A tryptophan on a strand of the target, the tRNA lysidine(34) synthetase TilS from a Chloroflexota bacterium, lay where two loops of the starting nanobody, CDR1 and CDR3, met. All structures and binding effects described here were computed, and none was measured.

Target sequence: MTEAPRERVPAEPVRIAVPGETSLPCWHVTARVIAGAADASPGAFVAHFDAARLGTCLFVRRRRTGDRFRPLGMSGEKKLQDFMVDARIPAAHRDEVPIVCSESQIAWVVGWRIDDRMKVSPDTRAVLRLEFSPE

Starting nanobody: DVQLVESGGGLVQAGGSLGLSCAASGTISNVIIVGWYRQAPGKQREMVATSVIPGSTNYADSAKGRFTISRDNAKNTVYLQMNSLKPEDTAVYYCNYLGSDGYYGALDYWGQGTQVTVSS

This is the structural model for those sequences.
């Protein structure tokens, strides 16, 4: 087994600046609040959320045993572990996937899927745009 | 549709070296994890090496210190340099590109495999 990886994703939640920029060990996080409609998303590391539903008290952390979320497009919650197995993410890399959460729930499995409850809808008045840029 | 094409396999003497490459026949955006797997006759496919963006590489214990995974982002190509080869490294080697569109699904691409045979 390899030695424990550097803490690329912190085990303890780290508050991100919203709006603003936050530096993490392997990631630069940019958060912007946009009036009106979401831009086209150019890649896996940009996500748009209904700002009112998600709020601005957001954190990044490593996955935890028992984590659940509702993947976009699904009607119910799923264990994060099962989501990662189904997405075929190798076990050795699962702890390196950043998890964006509010105080109460997971909002984004970064690179893979947002929570359906936070998605932009026709009723959305402000869009929260998060971008993770690799080091 | 995208195809992954492995090359560089062949017959080599024990102690020798081979370099494998894996190139996409089209453009793949949103690839997050790349890897090499192998399958010997009668055995299950096993991980040899994986690399994640941004981040770490991971190697099977049997490959560590002898094999090196690398990427050329400009060519969308992944490599596996295999040194100090042993007869037990004989297998079909497959590359794997794993990604996501960020919203709806995983993008999981596999090559057809390239045979590596290590003679004693």

Numbering is sequential along each chain, with no antibody scheme applied. That tryptophan, W112, was touched by the binder's I32, I33, L98 and S100. The binder's CDR2 reached the target's W27, H93 and E96. The starting design served as the initial running best.

## Variant 1: I32V/T50L

I32V/T50L came out behind in the prediction and gave no reliable pose. The binder's I32 had rested against the target's F45, G111 and W112, while T50 had hydrogen-bonded to H93. Leucine's side chain cannot make that bond, a possible cost, although neither replacement was isolated here.

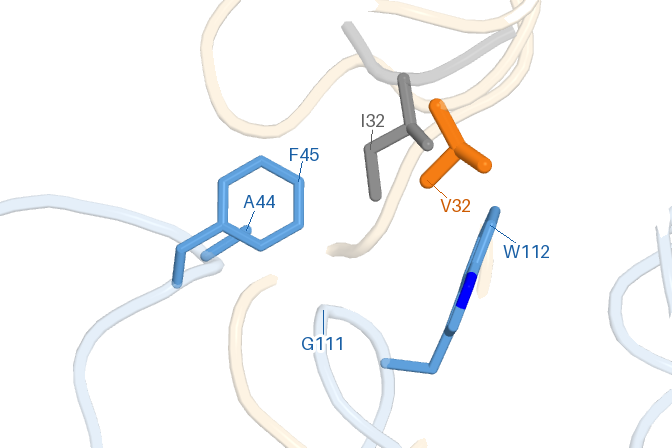
I32V laid onto the earlier pose near target A44, F45, G111 and W112, with the old side chain gray, the new one orange and target residues blue. Each close-up shows one of several predicted models, with close polar atoms joined by dashes; the text counts only contacts that most of the models share.

## Variant 2: I32W/I53A

With I32W/I53A, the modelled interaction weakened, and the binder's placement was uncertain. Tryptophan may have been too bulky beside the target's F45 and W112, while alanine shortened a side chain that had touched the target's P134.

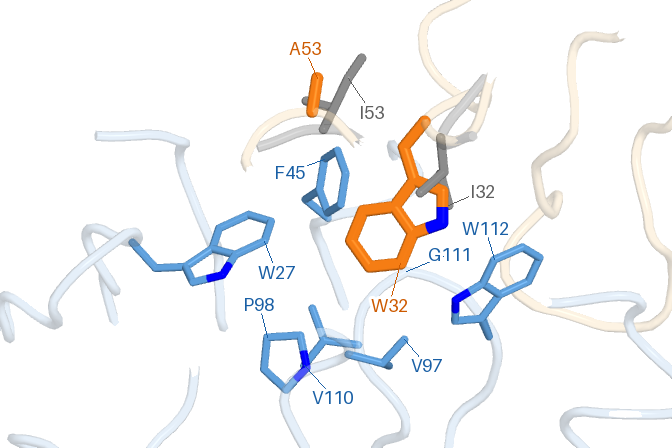
I32W/I53A with target W27, F45, G111 and W112.

## Variant 3: T50S/S100R

T50S/S100R fell far behind in the prediction, with no trustworthy pose. The binder's S100 had hydrogen-bonded to the backbone of target W112, a close approach that a long, charged arginine might not allow. Serine at 50 kept a hydroxyl but lacked threonine's methyl group.

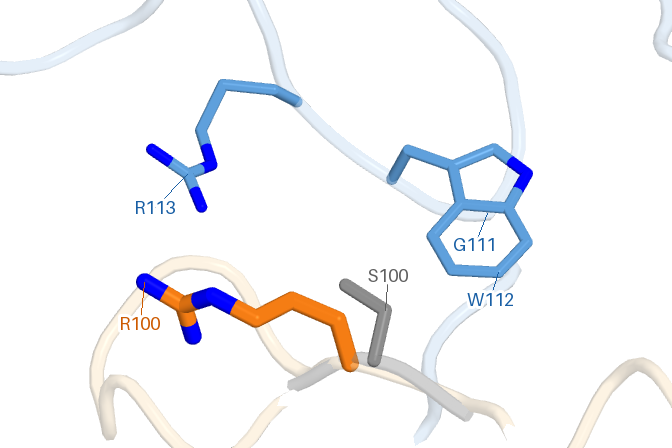
S100R with target G111, W112 and R113.

## Variant 4: V52Y/T57P

V52Y/T57P came out far ahead in the prediction and became the running best. In CDR2, valine had reached only the target's H93, whereas tyrosine lay against W27, H93, E96 and V97. Position 57 made no lasting contact before or after. The broad aromatic ring is the likelier explanation, though proline may have helped shape the loop.

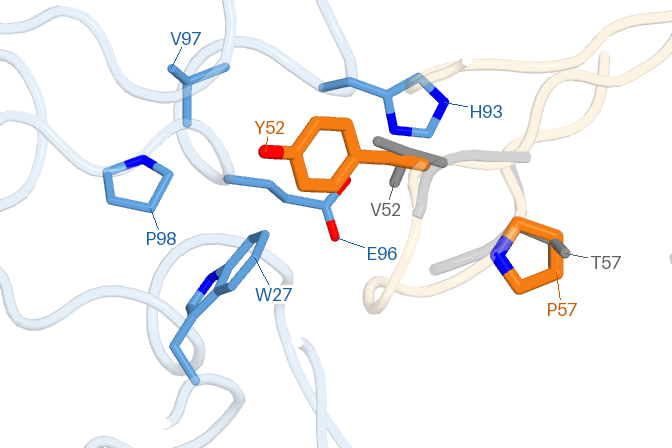
V52Y/T57P with target W27, H93, E96 and V97.

## Variant 5: I53K/Y104V

The modelled interaction became much weaker with I53K/Y104V. The binder's Y104 had packed against target L72 and made a backbone hydrogen bond to R113; valine only grazed R113, and binder G102 bonded there instead. At 53, lysine met target P134 where isoleucine had brushed W27. Both the lost ring and the added charge may have hurt.

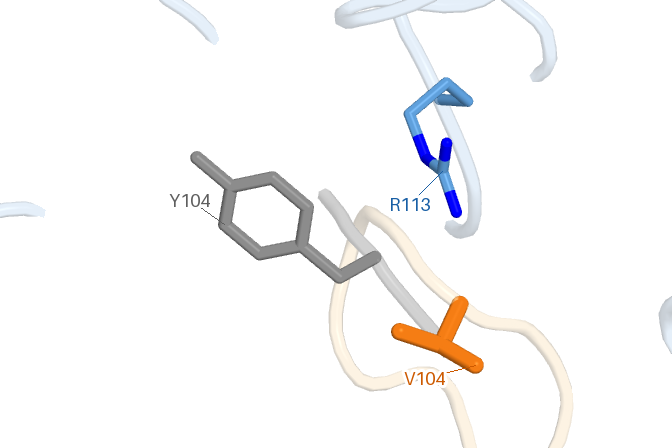
Y104V near target R113, with the old binder laid onto the new pose.

## Variant 6: I32V

I32V alone left the prediction about level, and the running best stayed. Valine kept the target's F45, G111 and W112 but lost A44, whose backbone now bonded to that of binder S29. A slightly smaller branched side chain seemed tolerable, hinting that T50L had been the problem in variant 1, albeit on a different background.

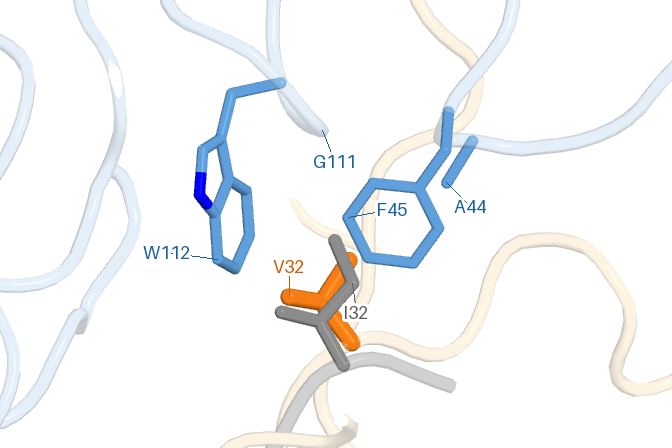
I32V with target A44, F45, G111 and W112.

## Variant 7: S100A/G102D

S100A/G102D came out behind in the prediction. Alanine still touched target W112 but lacked the hydroxyl that had bonded to the G111 and W112 backbone. Aspartate at 102 only skimmed target R113, forming no salt bridge. The binder's Y103 and Y104 lost their backbone bonds to R113 while D101 gained one, suggesting a less favorable CDR3 arrangement.

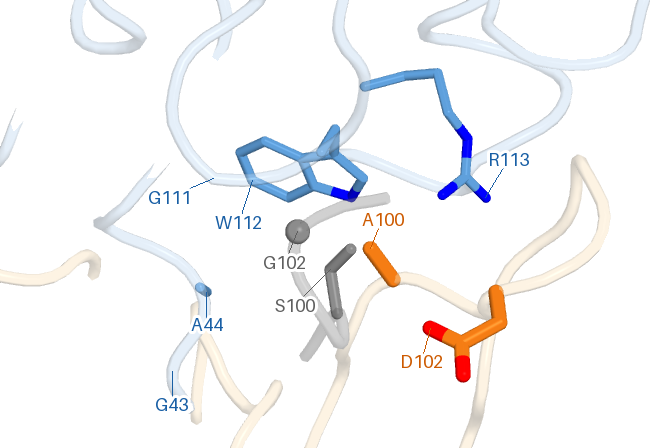
S100A/G102D with target G111, W112 and R113.

## Variant 8: I32E

I32E made the modelled interaction far weaker. Glutamate lost target A44 but stayed against F45, G111 and W112, even hydrogen-bonding to W112, and binder P54 and S56 gained bonds to target R8. Stripping water from a charged group in this nonpolar patch probably cost more than those bonds returned.

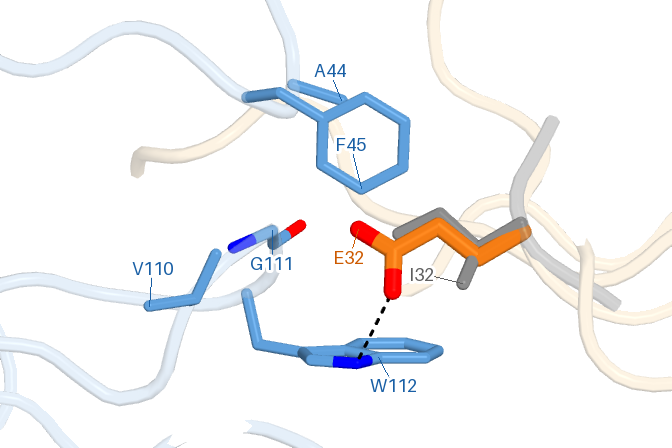
I32E with target A44, F45, G111 and W112.

## Variant 9: N30L/I53G

N30L/I53G finished far behind in the prediction. The binder's N30 had hydrogen-bonded to the backbone of target A44; leucine merely leaned on G43, although binder S29 picked up a bond to A44. Glycine at 53 gave up a faint contact with target W27 and may have loosened CDR2. The binder's Y104 also ceded its bond with target R113 to G102.

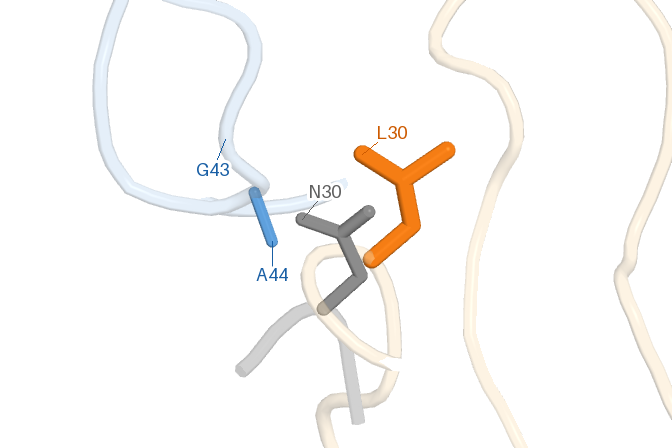
N30L with target G43 and A44.

## Variant 10: P54I/G102Y

P54I/G102Y strengthened the modelled interaction and was carried forward. Isoleucine covered the same target residues as proline: C26, W27 and P134. Glycine at 102 had hardly met the target, but tyrosine packed against L72 and bonded through its backbone to R113, as binder Y103 and Y104 lost that bond. The binder's Y52 also gained a bond to the backbone of target E96. Either replacement could have contributed.

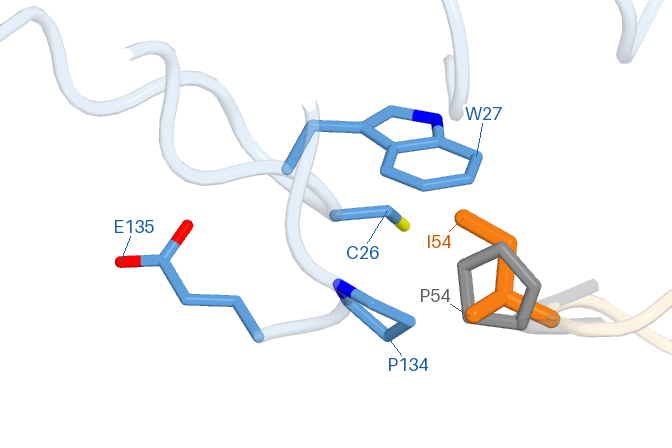
P54I with target C26, W27 and P134.

## Variant 11: N58F/G99I

The prediction hardly moved with N58F/G99I, which was not kept. Phenylalanine touched target A92 as asparagine had, and isoleucine, like glycine, only grazed W112. The added bulk found no new partner, and gains around CDR3 may have been offset by contacts lost at binder I32 and I33.

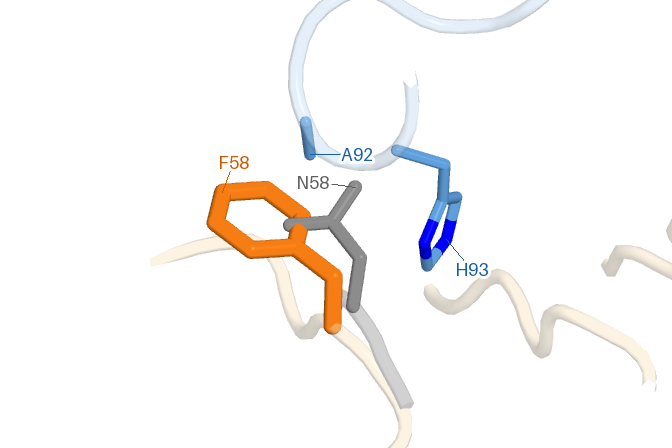
N58F with target A92 and H93.

## Variant 12: D108Y

D108Y weakened the modelled interaction sharply. The binder's aspartate had formed a salt bridge with target R88, whereas tyrosine could only lie against it, and binder L98 lost its R88 contact too. This single replacement suggests that the negative charge mattered more than extra surface.

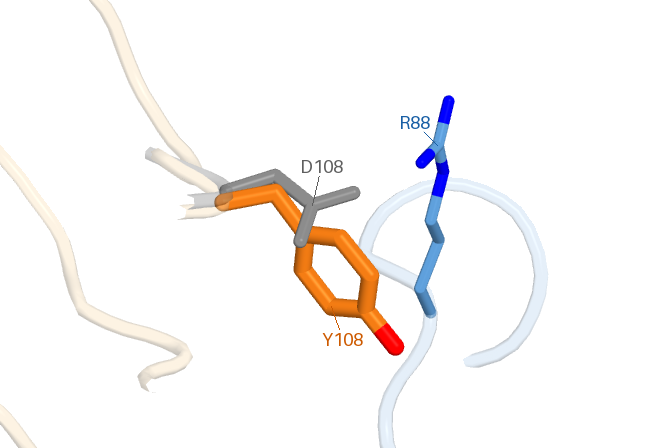
D108Y with target R88.

## Variant 13: G55P

G55P came out ahead in the prediction, giving a new running best. Glycine had only brushed the target's R8 and E96. With proline, the backbone hydrogen-bonded to R8, and binder S56 bonded to E96, although some packing was lost elsewhere. Proline restricts backbone motion and plausibly held CDR2 in a shape suited to these bonds.

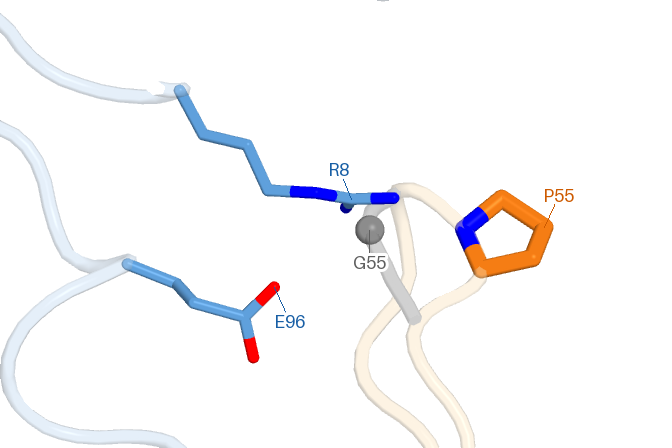
G55P with target R8 and E96.

## Variant 14: I32L

With I32L, the design fell behind in the prediction. Leucine kept target F45, G111 and W112 and lost A44, but so had valine, without penalty, so the contacts do not explain the result. The site may prefer a side chain that branches next to the backbone, as isoleucine and valine do.

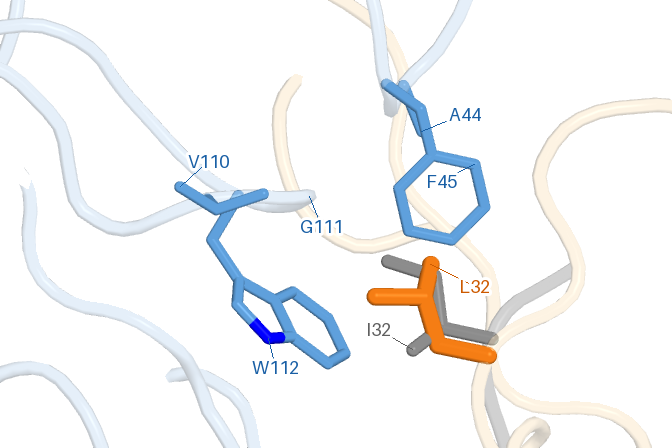
I32L with target A44, F45, G111 and W112.

## Variant 15: T50S/Y102I

The modelled interaction got weaker with T50S/Y102I. Serine preserved the hydrogen bond to target H93, and isoleucine kept the L72 contact and R113 backbone bond while adding P42. The contacts offer no clear cause; the missing methyl group or aromatic ring may have mattered.

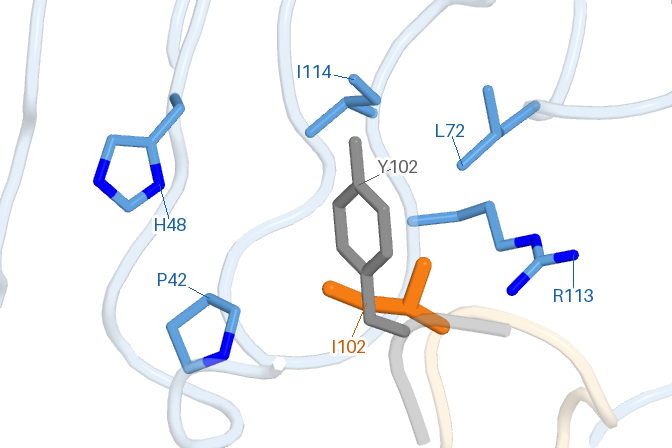
Y102I with target P42, L72 and R113.

## Variant 16: S51E

S51E came out roughly even in the prediction and was not adopted. Serine and glutamate alike scarcely reached target H93, and a few packing contacts shifted elsewhere. Unlike position 32, this peripheral position seemed indifferent to a negative charge.

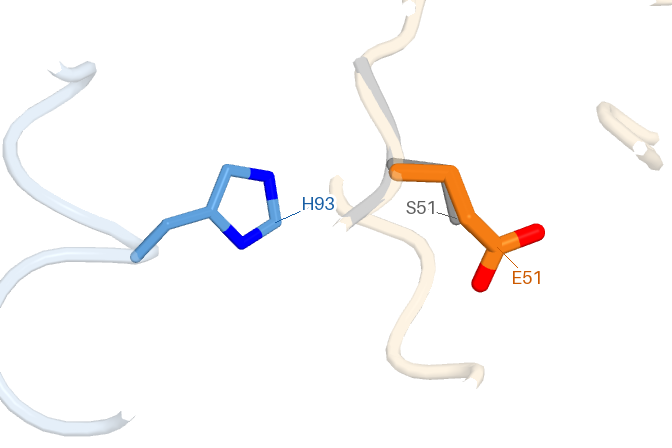
S51E with target H93.

## What the target favors

The best design carried V52Y/P54I/G55P/T57P/G102Y. It came out far ahead of the start in the prediction, with a confidently modelled interface.

Final nanobody: DVQLVESGGGLVQAGGSLGLSCAASGTISNVIIVGWYRQAPGKQREMVATSYIIPSPNYADSAKGRFTISRDNAKNTVYLQMNSLKPEDTAVYYCNYLGSDYYYGALDYWGQGTQVTVSS

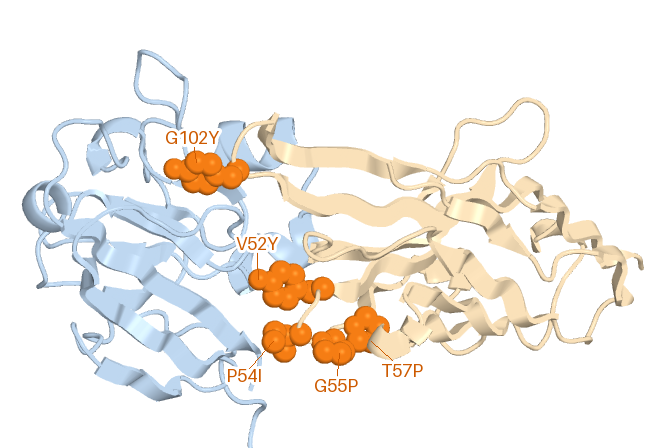
The whole final complex, with the target pale blue, the binder pale orange and side chains that differ from the start as orange spheres.

The predictions favor isoleucine or valine at binder position 32, against target F45 and W112, and a negative charge at 108, opposite target R88. Both conclusions rest on single replacements, as does the preference for proline at 55, near target R8.

Paired replacements give less certain support to tyrosine at binder position 52, beside target W27, H93 and E96, a nonpolar residue at 54, against C26, W27 and P134, and tyrosine at 102, against L72. They also favor keeping the binder's small hydrogen-bonding residues N30, T50 and S100, which met the target's A44 backbone, H93 and W112 backbone, respectively.

The predictions disfavor glutamate, leucine and possibly tryptophan at binder position 32, and trading the salt bridge at 108 for an aromatic contact. Every variant that replaced binder I53 also fell behind, though always alongside another replacement. Extra bulk at 58 and 99 together, or a negative charge at 51, brought no predicted gain.